# An antibody Fv against a Halogranum glutathione S-transferase domain

An aspartate in the loop just beyond a helix was the landmark of this site, with positively charged side chains from both antibody chains gathered around it. The target was the N-terminal domain of a glutathione S-transferase from Halogranum.

Target sequence: MSDDEPTITLYRLQACPYCERVVRKLQECDVDYRSRFVEPMHSDRNVVKRISGKRSVPAIEDHSTGVTMSESANIVDYLEKTYGGAA

Starting Fv: VH: QVQLVQSGGGVVQPRRSLRLSCAASGFTFSDASMHWVRQAPGKGLEWVAVIRLDGSKKYYADSVKGRFTVSRDNSKNTLYLQMNSLRAEDTSVYYCAREQYIESWSGRVKRFFDTWGQGTLVTVSS VL: QPVLTQPPSASGSPGQRVTISCSGSSSIIGRSSVNWYQQLPGTAPKLLIYSNNKRASGVPDRFSGSKSGTSASLAISGLQSEDEAVYYCAARDSIRRGVWVFGGGTKLTVL

All structures and outcomes here were computed, and none was confirmed by experiment. Antibody residues are labelled VH or VL and numbered sequentially along each chain; residues without a chain label belong to the target. Each mutant was built from the best design so far and compared with it.

## The Asp30 loop and the CDR3 loops

The first mutant carried VL G98S, in CDR-L3, where the glycine backbone hydrogen-bonded to the landmark aspartate, target Asp30. Predicted binding was about the same, and the glycine stayed. The mutant could not be placed reliably on the target, so this was weak evidence that serine fits.

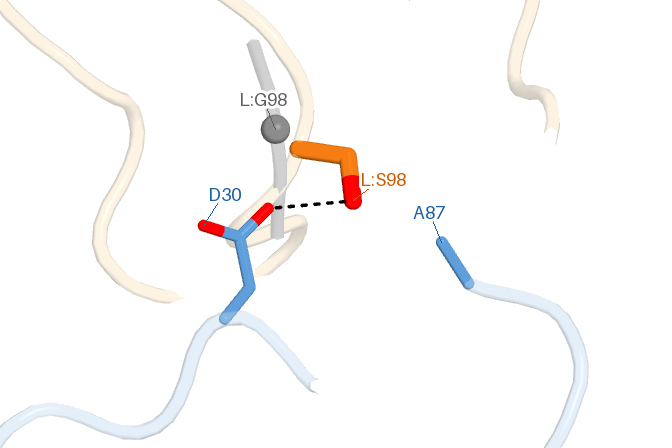
VL G98S near target Asp30 and Ala87, with the old side chain gray, the new one orange and target residues blue. These views use one predicted model apiece and draw its polar contacts as dashes; some don't hold up in repeat predictions, and the text doesn't count them.

VH Q100K replaced a CDR-H3 glutamine that had no lasting contact with the target. Computed binding went up, and the edit was carried forward. The lysine made no lasting contact either, but its surroundings changed. VH Glu103 gained a salt bridge to Arg12, VH Tyr101 settled against Tyr33, and VH Leu53 met Gln27. Hydrogen bonds from VH Tyr101 to Gln27 and VH Gly107 to Ser35 were lost, as was the contact of VH Arg108 with Pro6. The benefit was probably indirect, perhaps through loop shape or added positive charge near an acidic target.

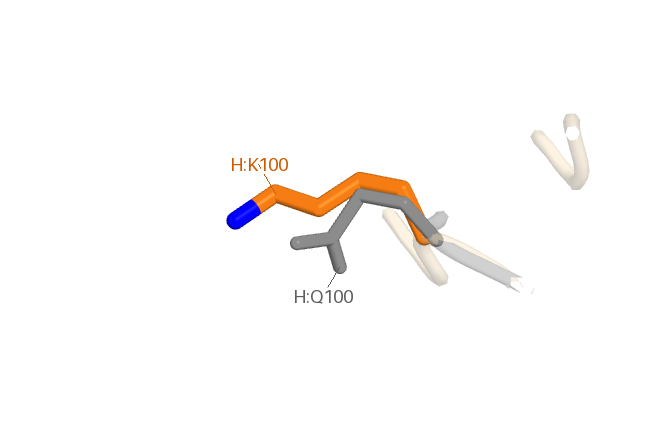
VH Q100K, with no target residue close enough to be drawn.

## Around Glu80 and the helix end at Gln27 and Glu28

The next mutant combined VH K57T with VL G98S. VH Lys57, in CDR-H2, lay against Glu28, formed a salt bridge with Glu80 and hydrogen-bonded to the Gly84 backbone, while VL Gly98 bonded to Asp30. Predicted binding was much weaker, and neither edit was kept. No dependable pose emerged, and this mutant alone could not show which edit was responsible.

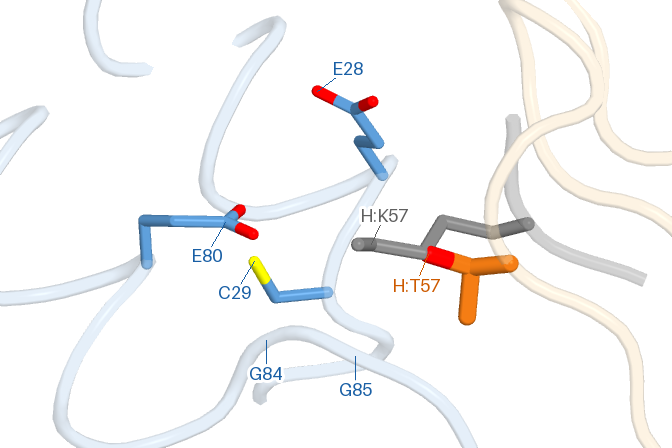
VH K57T with target Glu28, Cys29, Glu80, Gly84 and Gly85.

VH K57T was then made alone, replacing the same lysine between Glu28, Glu80 and Gly84. It too was expected to reduce affinity sharply and was dropped, so this edit sufficed to explain the previous loss. The pose was again uncertain. Threonine is short and neutral, and presumably could neither reach Glu80 nor offset its charge.

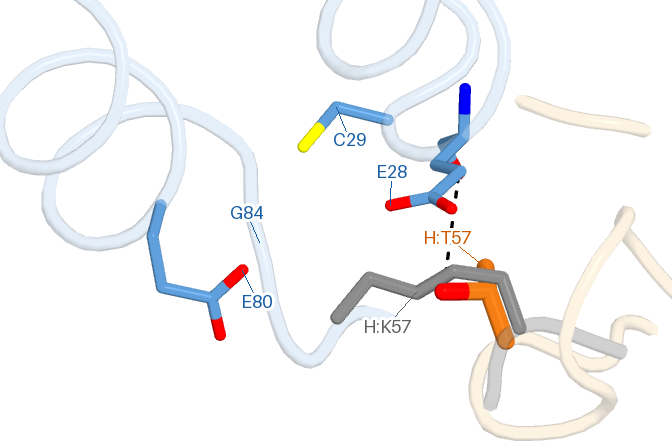
VH K57T with target Glu28, Cys29, Glu80 and Gly84.

In CDR-H1, VH S33E changed a serine that only grazed Gln27. Computed binding fell steeply, and the serine was retained. Without a trustworthy pose, the cause could only be inferred: glutamate may have crowded the helix and brought negative charge too near Glu28.

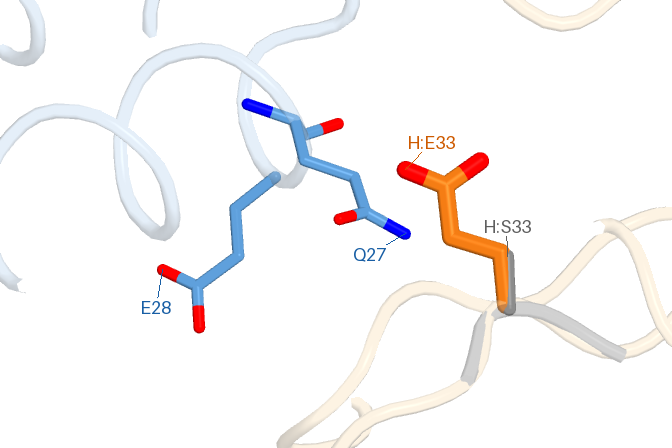
VH S33E laid onto the earlier design's pose, with target Gln27 and Glu28.

VH R52K exchanged one positive residue for another in CDR-H2. The arginine rested against Glu28 and Asp30 and formed a salt bridge with the latter. Predicted binding was much stronger, making this the best design so far. Lysine preserved those contacts and added a hydrogen bond to the Gln27 backbone. VH Leu53 and VH Asp54 gained backbone hydrogen bonds with Glu28, and VH Asp54 also nestled against it, although VH Tyr101 and VH Glu103 left Tyr33. Lysine's compact amino group probably fitted the helix end better than arginine's broad guanidinium, letting CDR-H2 sit closer.

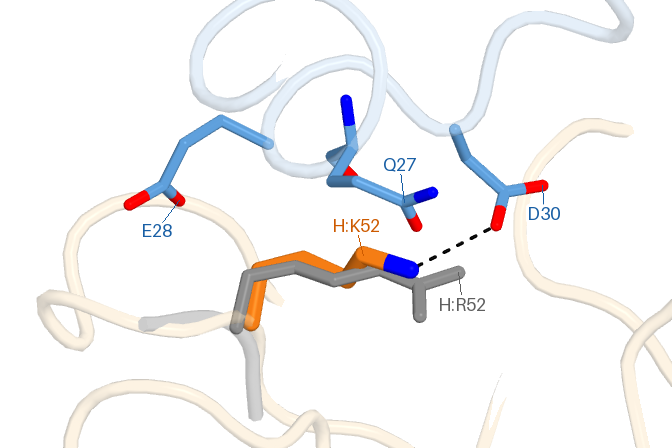
VH R52K with target Gln27, Glu28 and Asp30.

## CDR-H3 and the target strand

VH S106Q/R111N altered a serine whose backbone hydrogen-bonded to Arg34 and an arginine that bonded to the Val31 backbone. The pair was expected to leave affinity essentially unchanged and was not adopted. VH Gln106 had no persistent partner, while VH Asn111 hydrogen-bonded to Gln27. CDR-H3 picked up contacts with Val23, Ser35 and Phe37, but CDR-H2 lost its recent gains at Glu28. These changes may have cancelled out.

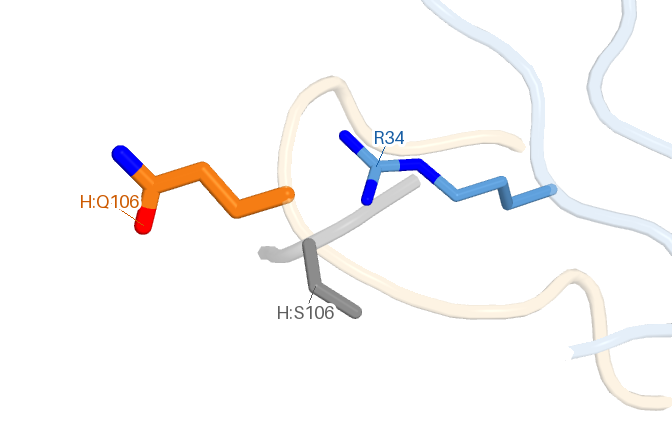
VH S106Q with target Arg34.

Two CDR-H3 residues that did not regularly touch the target were changed in VH I102T/S104D. Computed binding rose, and both edits were carried forward. Neither new residue engaged the target, and the only added contact was between VH Val109 and Asp32. A subtle change in loop shape was possible, but the contacts explained little, and neither edit could be credited alone.

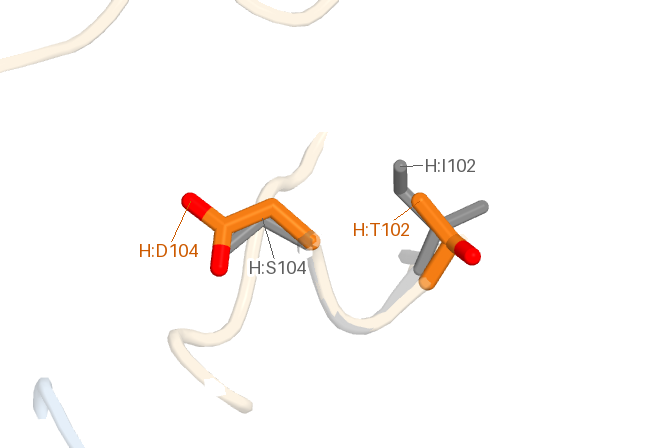
VH I102T/S104D, with no target residue close enough to be drawn.

## The light chain beside Asp30 and the target's ends

VL G98D returned to the glycine whose backbone bonded to Asp30. Predicted binding was far weaker, so glycine remained. The backbone bond survived, but the new aspartate pressed against Asp30, bringing negative charges together. VH Arg111 gained a salt bridge to Asp30, while VH Lys52 lost its bond to Gln27 and its close fit against Asp30, and VH Leu53 left Gln27. Because neutral serine had shown no clear penalty here, albeit with an uncertain pose, repulsion was a likelier cause than simply adding a side chain.

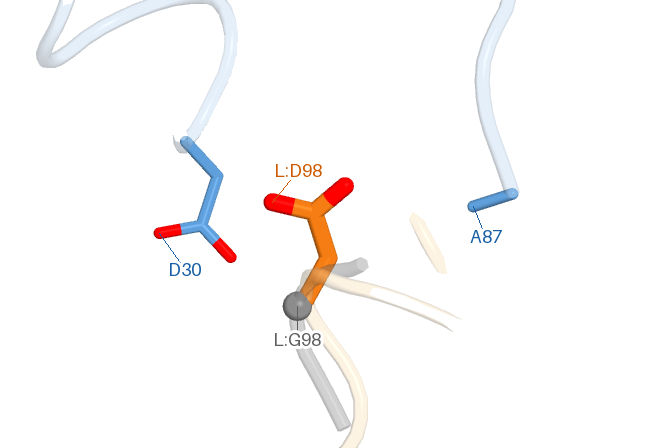
VL G98D with target Asp30 and Ala87.

In CDR-L1, VL R31K replaced an arginine that hydrogen-bonded to the backbone of Ser2. Computed binding hardly moved, and the edit was set aside. Lysine lost that bond and merely brushed Asp3, suggesting that the bond to this probably flexible terminus contributed little.

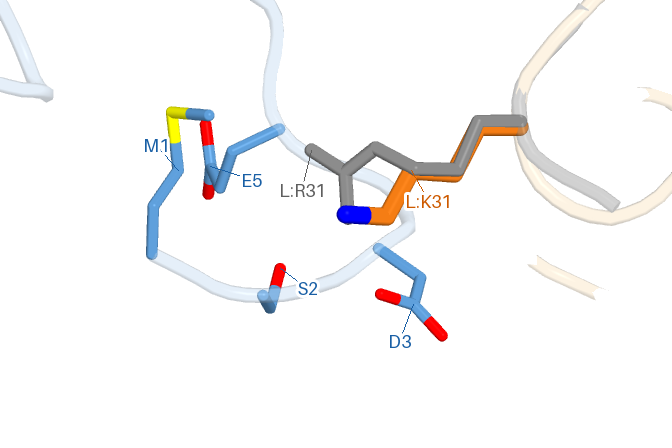
VL R31K with target Met1, Ser2, Asp3 and Glu5.

VL R97Q changed a CDR-L3 arginine that bonded to the backbones of Cys29, Tyr83 and Gly85 and leaned on Asp30 and Tyr83. Predicted binding held steady, and the arginine stayed. Glutamine kept the bonds to Cys29 and Tyr83 and the contact with Asp30, while VH Glu99 no longer sat close to the like-charged Asp30. Donating hydrogen bonds to the backbone apparently mattered more here than carrying a charge.

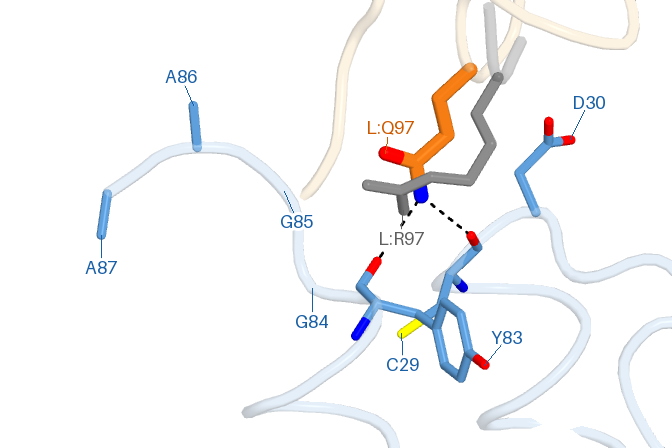
VL R97Q with target Cys29, Asp30, Tyr83, Gly84, Gly85, Ala86 and Ala87.

## Positions in and around the Gln27 to Asp30 stretch

VH Y101H swapped the CDR-H3 ring lying against Gln27 for a smaller one. No real change in affinity was predicted, and tyrosine was kept. Histidine lay against Gln27 too, although VH Leu53 lost touch with Glu28. Either ring seemed able to cover the glutamine.

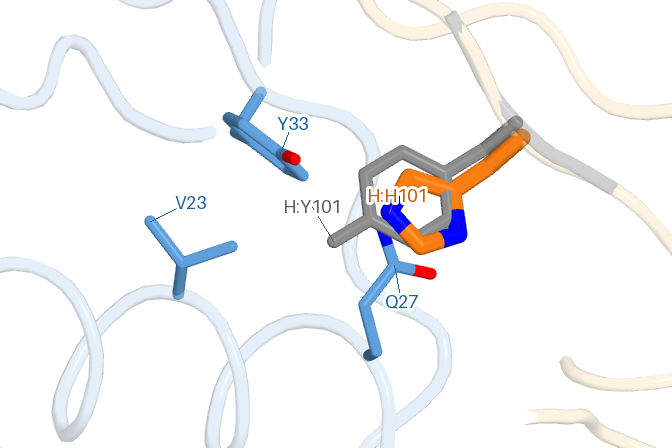
VH Y101H with target Val23, Gln27 and Tyr33.

VL I28N altered a CDR-L1 isoleucine with no consistent target partner. Computed binding stayed level, and the edit went no further. Asparagine also stayed clear of the target, and VL Arg92 lost its hydrogen bond to the Asp30 backbone at no evident cost.

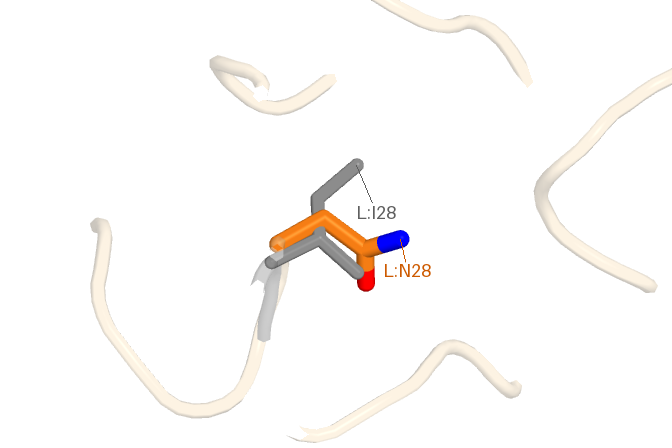
VL I28N, with no target residue close enough to be drawn.

VH K52R put arginine back in place of the lysine that bonded to the Gln27 backbone, lay against Glu28 and paired with Asp30. This was expected to reduce affinity greatly, and lysine was retained. Arginine kept the salt bridge, and VH Arg111 gained one to Asp30, but the Gln27 bond vanished along with the backbone bonds from VH Leu53 and VH Asp54 to Glu28. This mirrored the earlier swap, supporting the inference that fit at the helix end mattered beyond charge.

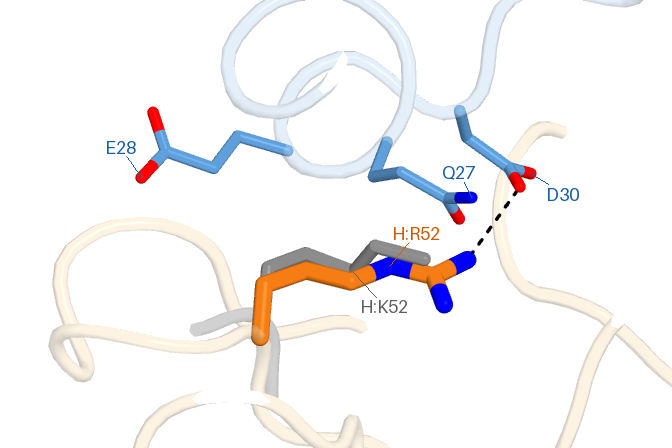
VH K52R with target Gln27, Glu28 and Asp30.

VH Y59F removed the hydroxyl from a CDR-H2 tyrosine that lightly touched Cys29, Gly85 and Ala87. Predicted binding was much the same, and the edit was not taken up. Phenylalanine rested against Asp30, while VH Leu53 lost its side-on contact with Glu28. The hydroxyl appeared dispensable.

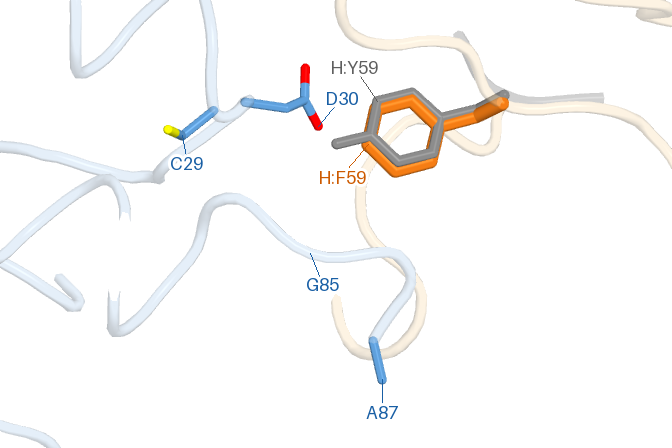
VH Y59F with target Cys29, Asp30, Gly85 and Ala87.

## The whole interface

The best design overall carried VH R52K/Q100K/I102T/S104D with VL unchanged. Its predicted binding was much stronger than that of the starting Fv, and its interface was modelled with confidence.

Final Fv: VH: QVQLVQSGGGVVQPRRSLRLSCAASGFTFSDASMHWVRQAPGKGLEWVAVIKLDGSKKYYADSVKGRFTVSRDNSKNTLYLQMNSLRAEDTSVYYCAREKYTEDWSGRVKRFFDTWGQGTLVTVSS VL: QPVLTQPPSASGSPGQRVTISCSGSSSIIGRSSVNWYQQLPGTAPKLLIYSNNKRASGVPDRFSGSKSGTSASLAISGLQSEDEAVYYCAARDSIRRGVWVFGGGTKLTVL

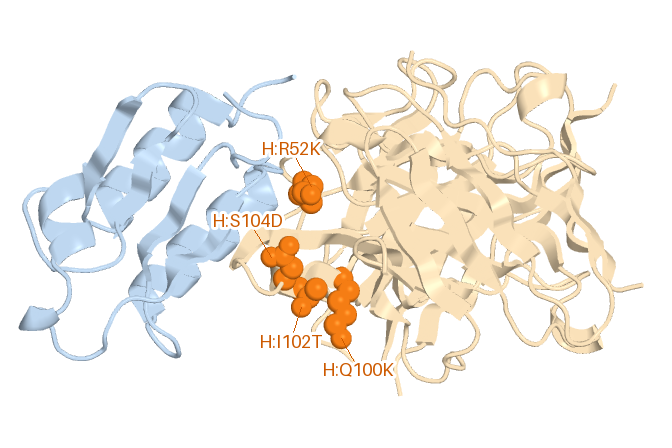
The final complex, with the target pale blue, the binder pale orange and side chains that differ from the start as orange spheres.

The predictions favored a binder centered on target Gln27, Glu28 and Asp30. They favored lysine over arginine at VH 52, pairing with Asp30 while bonding to the Gln27 backbone, and a long, positive side chain at VH 57 to reach Glu80. VL 97 accepted either arginine or glutamine as a hydrogen-bond donor, and VH 101 either tyrosine or histidine against Gln27. In CDR-H3, VH Lys100 and the pair VH Thr102 and VH Asp104 were favored without direct contact.

The modelled interface also included salt bridges from VH Asp31 to Arg24, VH Arg108 to Asp32 and VL Arg92 to Asp30, plus CDR-H3 backbone bonds to the strand from Tyr33 to Ser35, though no edit isolated their value. The predictions argued against shortening and neutralizing VH Lys57, and against acidic side chains at VH 33 or VL 98, where small, uncharged residues suited the neighborhood of Glu28 and Asp30.